# Antibody Fv design against a fungal TUDOR domain protein

The target is the hypervirulence associated protein TUDOR domain-containing protein from Agaricomycetes.

Target sequence: MASSTDIKDKEGEAIHAGDTVYTKIRGGGREGEVETVYDKSGGVVEGSGEGVRIDVKHPPKVVFTDQHGHQVSHNPGTLTHPKK

Starting Fv, numbered sequentially along each chain: VH: QVQLQQPGADLVRPGVSVKLSCKASGYTFTDYPMNWVKQRPGQGLEWIGMIYPIDGDIRLSQKFKDKATLTVDKSSSTAYMQLSSPTSEDSAVYYCARFYNPEDDTDYWGQGTLVTVSA VL: DIVLTQSPASLTVSLGQRATISCRASKSLYDDGINWLEWYQQKPGQPPKLLIYRASNLASGIPARFSGSGSRTDFTLTINPVEADDVATYYCQQGDDLPFTFGGGTKLEIK

This is the structural model for those sequences.
């Protein structure tokens, strides 16, 4: 049973630092490159966590900077990897 | 301790533009978009638009495209809305608000500014 | 623009009873596994206060006697039991698409 501990997007794809991810929000969406991934325990499993400026609550969480320059965190299961 | 501070009232002559202010405190101003909402006396709520302070991007309701101009001053953590060519239809309470975001479990509203456009 | 139709426009109930307020959307608000509908309470001279977000989640500091239900186009705010502090106007708001839009409001009174 490989990768059962991977943090996965809505479609079951593993999320790694540098991936482009998308999520729906009120009135639109957020898209950006993954900077840090936190597992259920709050441990960093992707990226370094050094550049995270926000208070990350209720892990697991995926941190990225959106198209407006906001650093945000989202539940992994709310994200997708956009095609192409 | 998030607070959005608005002046309580503004008396405006018809045709004379007015600039409403909304001073934010208790959070990093550039991290959240600021929304503006209109409420005529005894009437419902109407979204005007929002601005992202970090990059100045604006989303404006089509109804208000020629009426409202949204700006920010990052150094003072203040959002502004200018109403051009006011008429009696513009007499209302105007709220600024930081709407619920995925990072939040509530929202924050200013107390509103009552704009009265004198006849 | 997404139109939200609230009913009734006004509602009078006795203390301790259940109040039910309806909001119907002109298109489905179900997107990405979420119903993008909020409920607000507004008392005279005050800004709106968030009660319910994403159709059914209780906002911080709101009593559990407020609840939201429904999906897609049909949504309900339930207040049970109604208390004196609940005299207010209630609005639904959709957060799915811009422009954000509000329902016309429901005024709650206690007889």
């Amino acid at each position: 049973m490989a990768s059962s501990t991977d943090i996965k997007d809505k479609e079951g794809e593993a999320i790694h630092a540098g991936d482009t991810v998308y999520t729906k929000i009120r009135g639109g969406g957020r898209e950006g490159e993954v900077e840090t991934v936190y597992d259920k325990s709050g441990g960093v499993v992707e990226g370094s966590g050094e550049g995270v400026r926000i208070d990350v609550k209720h892990p697991p969480k995926v941190v990225f900077t959106d198209q407006h320059g906001h650093q945000v965190s989202h539940n992994p299961g709310t994200l997708t990897h956009p095609k192409k | 301790q998030v607070q959005l501070q608005q002046p309580g009232a503004d008396l405006v002559r018809p045709g004379v533009s007015v600039k409403l202010s909304c001073k934010a405190s208790g959070y990093t101003f550039t991290d959240y978009p600021m929304n503006w909402v209109k409420q005529r006396p005894g009437q419902g709520l109407e979204w005007i638009g929002m601005i992202y302070p970090i990059d100045g991007d604006i989303r404006l309701s089509q109804k208000f495209k020629d009426k409202a101009t949204l700006t920010v001053d990052k150094s003072s953590s203040t959002a502004y809305m200018q109403l051009s060519s006011p008429t009696s239809e513009d007499s209302a309470v105007y709220y600024c608000a930081r709407f619920y975001n995925p990072e939040d479990d509530t929202d924050y509203w200013g107390q509103g500014t009552l704009v009265t456009v004198s006849a | 623009d997404i139109v939200l139709t609230q009913s009734p426009a006004s509602l009078t109930v006795s203390l301790g009873q259940r109040a039910t307020i309806s909001c119907r959307a002109s298109k489905s608000l179900y997107d990405d596994g979420i119903n993008w509908l909020e409920w607000y309470q507004q008392k005279p001279g005050q800004p709106p206060k968030l009660l319910i977000y994403r159709a059914s989640n209780l906002a911080s500091g709101i009593p559990a006697r407020f609840s939201g239900s429904g999906s897609r186009t049909d949504f309900t705010l339930t207040i049970n039991p109604v208390e004196a502090d609940d005299v207010a106007t209630y609005y639904c708001q959709q957060g799915d698409d811009l422009p954000f839009t509000f329902g016309g409001g429901t005024k709650l009174e206690i007889k």

All structures and outcomes here are model predictions, and none has been checked by experiment.

## CDR-H1 and CDR-L3

The first mutant has asparagine in place of VH Tyr32 and leucines in place of VL Gly95 and Asp96. Tyr32 grazes target His70, Gly95 hydrogen-bonds backbone to backbone with target Gly27, and Asp96 holds target Lys24 through a salt bridge and a backbone hydrogen bond. The combination is predicted to be strongly deleterious, with no reliable binding pose. Lost charge and crowding are plausible causes, but the substitutions cannot be judged separately.

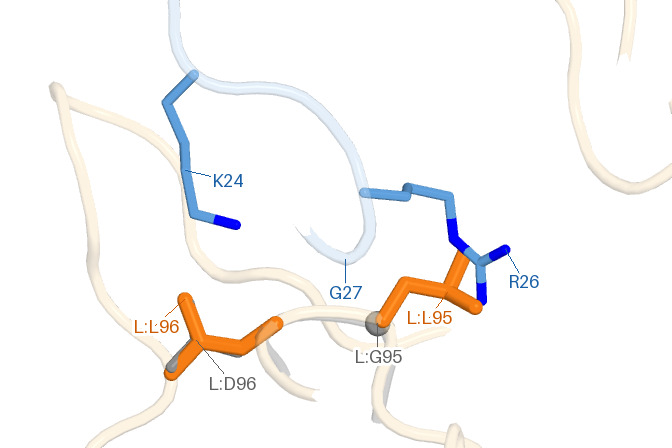
Leucines at VL 95 and 96, overlaid on the parent pose near target Lys24, Arg26 and Gly27, with old side chains gray, new ones orange and target residues blue. Here and below, any dashes link polar atoms that lie close in one sampled model; some don't hold up in repeat predictions, and the text doesn't count them.

VH Asp31 also only brushes target His70. Glycine in its place is predicted to be deleterious. The light contact survives, so the cost may lie in a floppier loop or the missing negative charge.

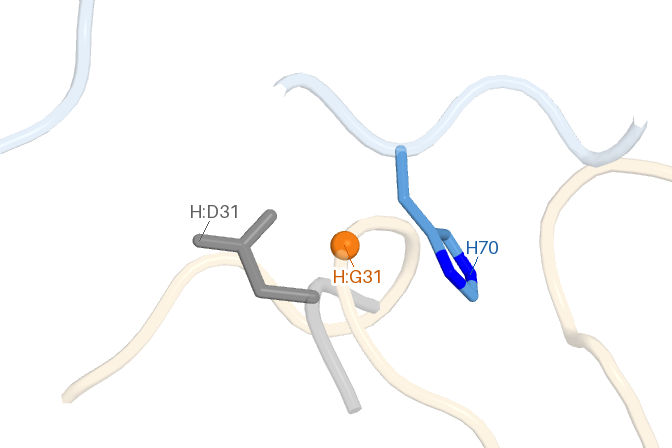
Glycine in place of VH Asp31, with target His70.

Next comes isoleucine in place of VL Leu98, which rests against target Gly27. The predicted effect is strongly deleterious, and the complex becomes uncertain. Both residues are equally large, so branching nearer the backbone probably fits poorly here.

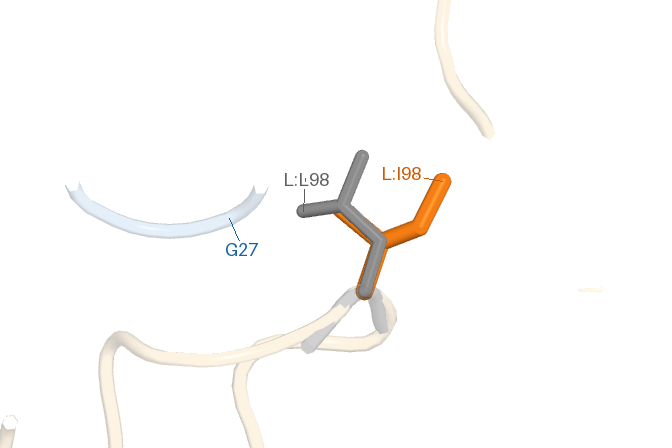
Isoleucine at VL 98, overlaid on the parent pose near target Gly27.

Proline in place of VH Tyr32, at the fringe of target His70, is predicted to be deleterious. No dependable pose emerges, perhaps because proline distorts CDR-H1.

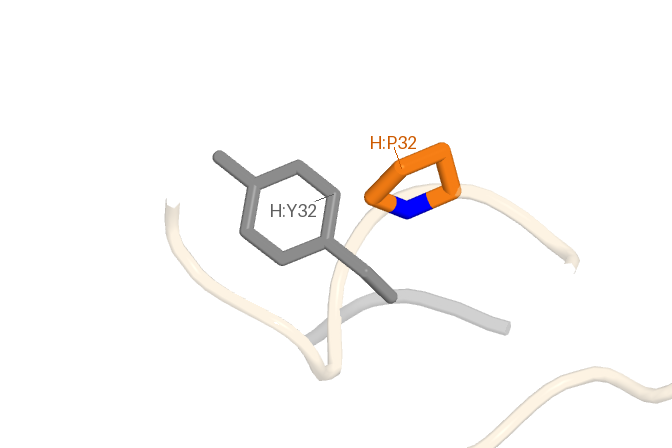
Proline in place of VH Tyr32, with no target residue close enough to draw.

## Around target Lys24, Arg26 and Arg30

One mutant combines tyrosine in place of VH Ile54, phenylalanine in place of VH Pro102 and threonine in place of VL Asp96. On the target, Ile54 lies against His68, Gly69 and His70, Pro102 against Ile25 and His74, and Asp96 pairs with Lys24. Together they are predicted to be strongly deleterious, leaving the pose unresolved. The larger rings may not fit, or the lost salt bridge may matter.

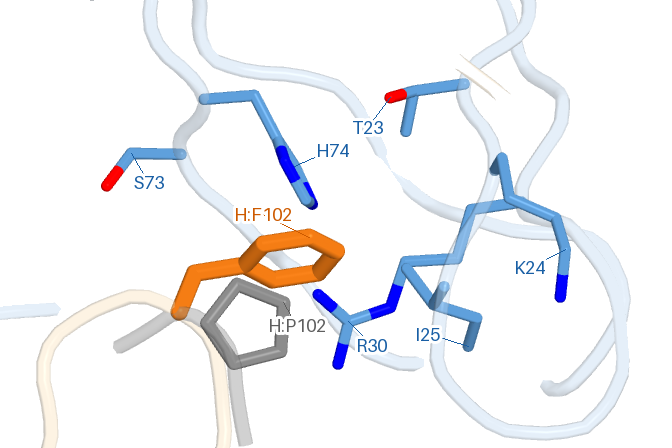
Phenylalanine at VH 102, overlaid on the parent pose near target Ile25, Arg30 and His74.

VL Phe100 sits against target Arg26 and Gly27. Tryptophan in its place is predicted to be strongly deleterious, with no trustworthy pose. The bigger ring probably overfills the space.

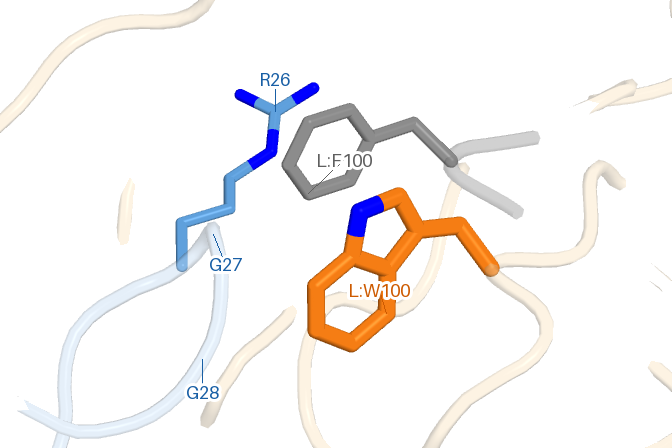
Tryptophan in place of VL Phe100, with target Arg26, Gly27 and Gly28.

Threonine in place of the same Phe100 is predicted to be strongly deleterious too, again without a settled pose. With both larger and smaller residues faring badly, the site seems to need phenylalanine's particular size and flat face.

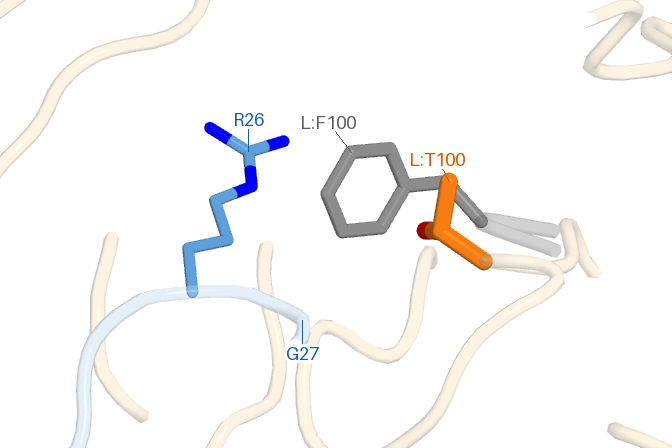
Threonine in place of VL Phe100, with target Arg26 and Gly27.

The next mutant has glutamine in place of VH Tyr100, lysine in place of VL Gln93 and serine in place of VL Asp97. Tyr100 leans on target Arg26, Gln93 hydrogen-bonds to it, and Asp97 skims target Gly27. The set is predicted to be strongly deleterious and yields no convincing complex. Removing a ring and adding positive charge beside the arginine could each contribute.

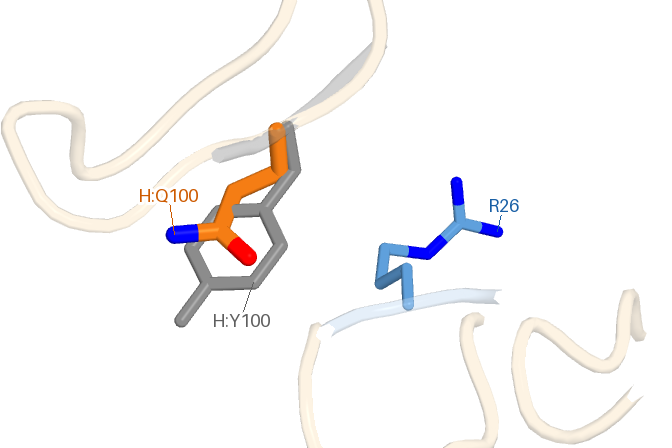
Glutamine at VH 100, overlaid on the parent pose near target Arg26.

In VH, another puts glycine in place of Thr30, leucine in place of Phe99 and lysine in place of Asn101. Thr30 has a backbone hydrogen bond with target His70, while Phe99 and Asn101 just reach target Arg26 and Arg30, respectively. The prediction is strongly deleterious, with binding geometry undefined. Repulsion between the lysine and Arg30 is one possible cause.

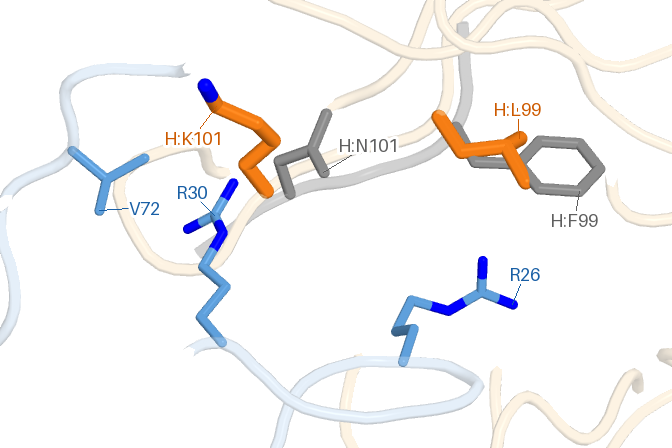
Leucine at VH 99 and lysine at VH 101, overlaid on the parent pose near target Arg26, Arg30 and Val72.

Isoleucine in place of VH Glu103, the salt-bridge partner of target Arg30, is then joined by alanine in place of VL Gly95 and glycine in place of VL Phe100, both next to target Gly27. This mutant is predicted to be strongly deleterious and has no reliable pose. Losing Phe100 might suffice, given the threonine result.

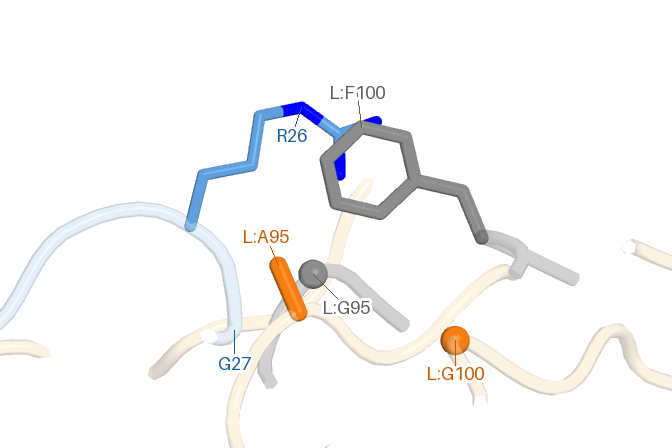
Alanine at VL 95 and glycine at VL 100, with target Arg26 and Gly27.

VH Asn101 makes only glancing contact with target Arg30. Glutamate in its place is predicted to be beneficial, and this mutant becomes the parent sequence. Glu101 forms a salt bridge with Arg30, while VH Glu103 switches from that arginine to target Lys61. The extra acid apparently lets CDR-H3 engage more of this basic surface.

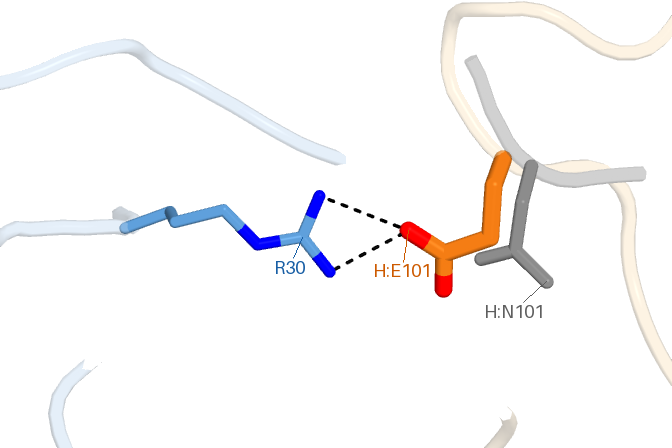
Glutamate in place of VH Asn101, with target Arg30.

## CDR-H1 and the CDR3 loops

Histidine in place of VH Tyr32, which scarcely meets target His70, is predicted to be neutral, so the parent sequence stays. The contact remains marginal. Unlike proline, histidine may preserve the loop's shape.

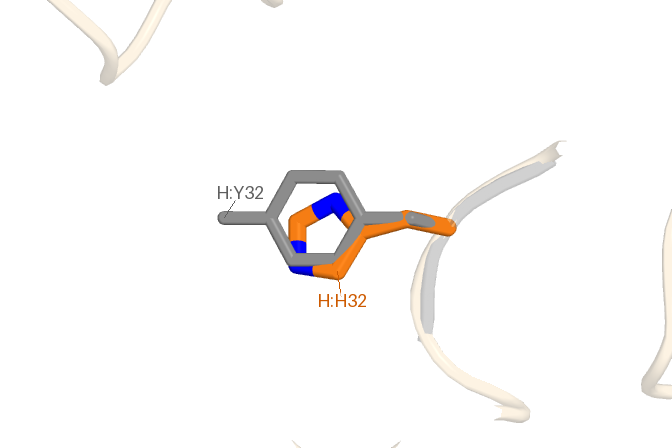
Histidine in place of VH Tyr32, with no target residue close enough to draw.

In the parent sequence, VH Phe99 now lies against target Arg26. Tryptophan in its place is predicted to be deleterious. It still covers Arg26, which gains contacts with VH Asp107, VL Glu38 and VL Tyr40, but VL Leu98 loses target Gly27. The added bulk may displace this target loop.

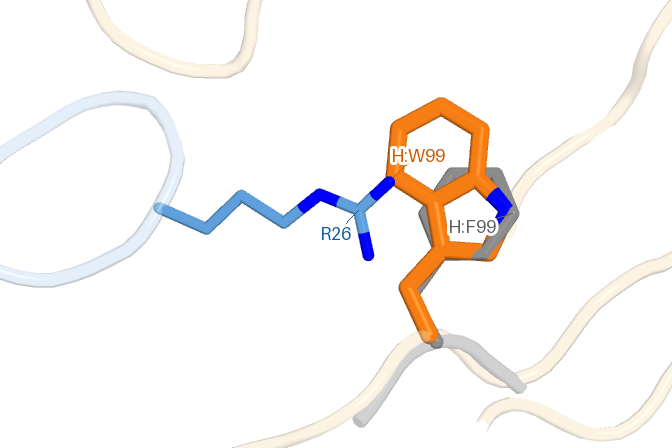
Tryptophan in place of VH Phe99, with target Arg26.

Aspartate in place of VL Gly95, the backbone partner of target Gly27, is predicted to be strongly deleterious. The backbone bond persists, and both Asp95 and VH Asp107 gain salt bridges to target Arg26. However, VH Ile54 loses its packing and VH Asp55 its hydrogen bond with target His68, and VH Glu103 releases target Lys61. A side chain here may tilt the whole complex, outweighing the local gain.

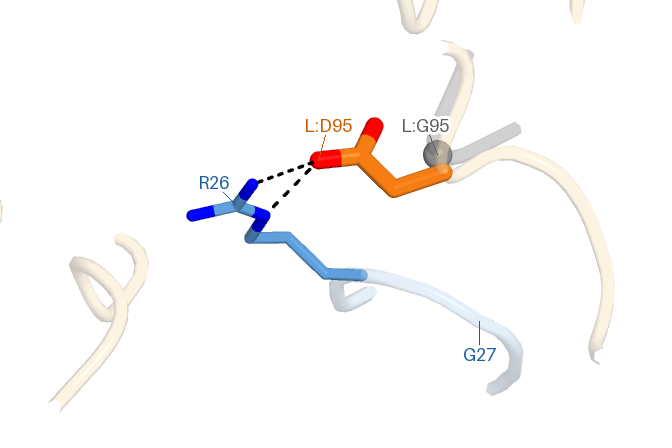
Aspartate in place of VL Gly95, with target Arg26 and Gly27.

## CDR-H2 and the edges of the interface

VH Arg59 lightly touches target His68. With leucine in its place, the predicted effect is strongly deleterious. Leucine makes no lasting target contact, and although target Arg26 gains partners, VH Thr30 loses target His70 and VH Ile54 loses Gly69 and His70. Arg59 may help position this side of the interface indirectly.

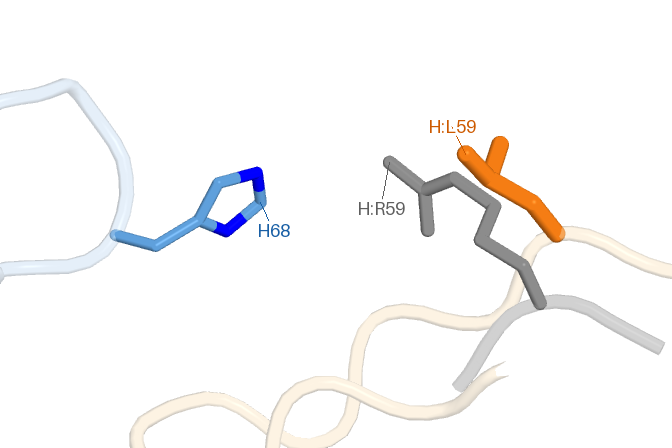
Leucine in place of VH Arg59, with target His68.

VH Asp55 rests on target His68 and hydrogen-bonds to it. Lysine in place of Asp55 is predicted to be beneficial and joins Glu101 in the parent sequence. It still lies along His68 and hydrogen-bonds to the backbone of target Gln67, probably thanks to its longer reach. VH Asp57 takes over the bond to His68, and new backbone hydrogen bonds link VH Asp31 to target His70 and VL Asp96 to target Gly27. VH Ile54 and Pro102 give up packing on target His68 and Ile25, respectively.

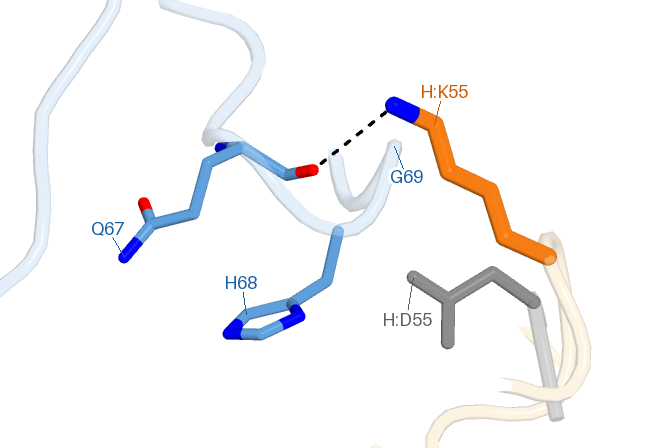
Lysine in place of VH Asp55, with target Gln67, His68 and Gly69.

Another mutant has threonines in place of VH Pro53 and Pro102, and aspartate in place of VL Gly33. Pro53 grazes target His70, Pro102 sits on target His74, and Gly33 has no persistent contact. The combination is predicted to be beneficial and is carried forward. Thr53 makes a backbone hydrogen bond with His70, Asp33 pairs with target Lys10, and Thr102 only skims target Ser73 and His74. VH Glu103 trades target Lys61 for a hydrogen bond to Asn75, while VH Asp104 engages target His58 and Lys61. VL Asp31 loses its packing on target Lys24, and VL Asp96 its bond to Gly27. The new polar contacts probably outweigh these losses, but no single substitution can be credited.

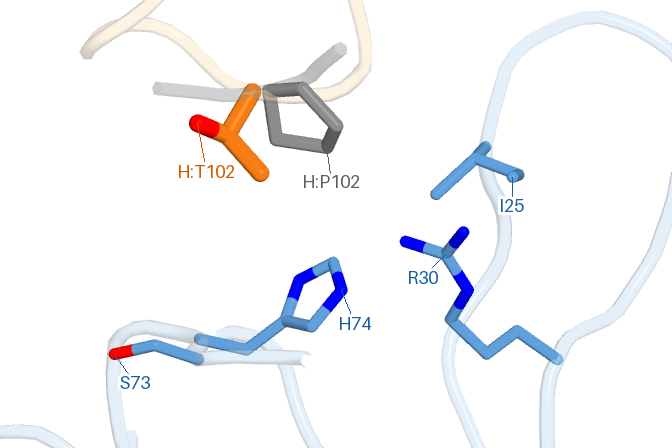
Threonine in place of VH Pro102, with target Ile25, Arg30, Ser73 and His74.

## What the predictions favor

The best design carries VH Thr53, Lys55, Glu101 and Thr102, plus VL Asp33. It is predicted to be a large improvement on the start, with a confidently modelled interface.

Final sequence: VH: QVQLQQPGADLVRPGVSVKLSCKASGYTFTDYPMNWVKQRPGQGLEWIGMIYTIKGDIRLSQKFKDKATLTVDKSSSTAYMQLSSPTSEDSAVYYCARFYETEDDTDYWGQGTLVTVSA VL: DIVLTQSPASLTVSLGQRATISCRASKSLYDDDINWLEWYQQKPGQPPKLLIYRASNLASGIPARFSGSGSRTDFTLTINPVEADDVATYYCQQGDDLPFTFGGGTKLEIK

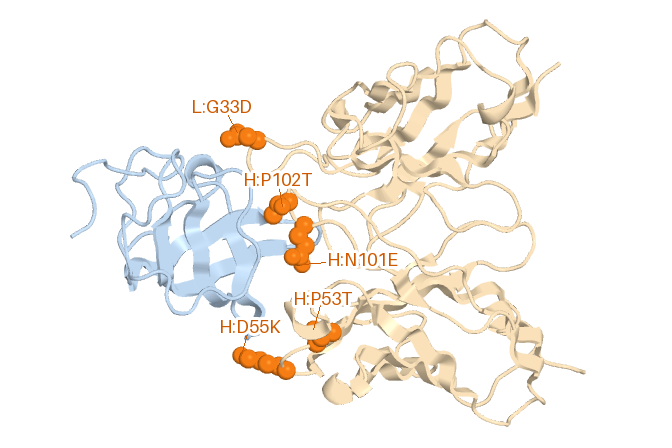
The final complex, with the target pale blue, the Fv pale orange and changed side chains as orange spheres.

The predictions favor a close-fitting pocket for target Arg26 and Gly27. VH Phe99 and Tyr100 and VL Trp36 and Phe100 supply aromatic faces, VH Asp107 and VL Glu38 supply negative charge, and VL Tyr40 and Gln93 supply hydrogen bonds. Glycine at VL 95 and leucine at VL 98 are preferred beside Gly27.

Around this pocket, acids suit the target's basic residues: VL Asp31 and Asp96 for Lys24, VL Asp32 and Asp33 for Lys10, VH Glu101 for Arg30, VH Asp104 for Lys61 and VH Asp31 for Arg53. The target stretch from Gln67 to His70 instead favors packing by VH Tyr52 and Ile54, backbone hydrogen bonds, a long donor at VH 55 and an acceptor at VH 57.

The models argue against resizing VL Phe100, enlarging VH Phe99, placing proline at VH 32, or assuming that lightly contacting residues such as VH Asp31 and Arg59 are dispensable. New contacts with target Arg26 are not predicted to pay off when the grip on target His68 or His70 loosens in exchange.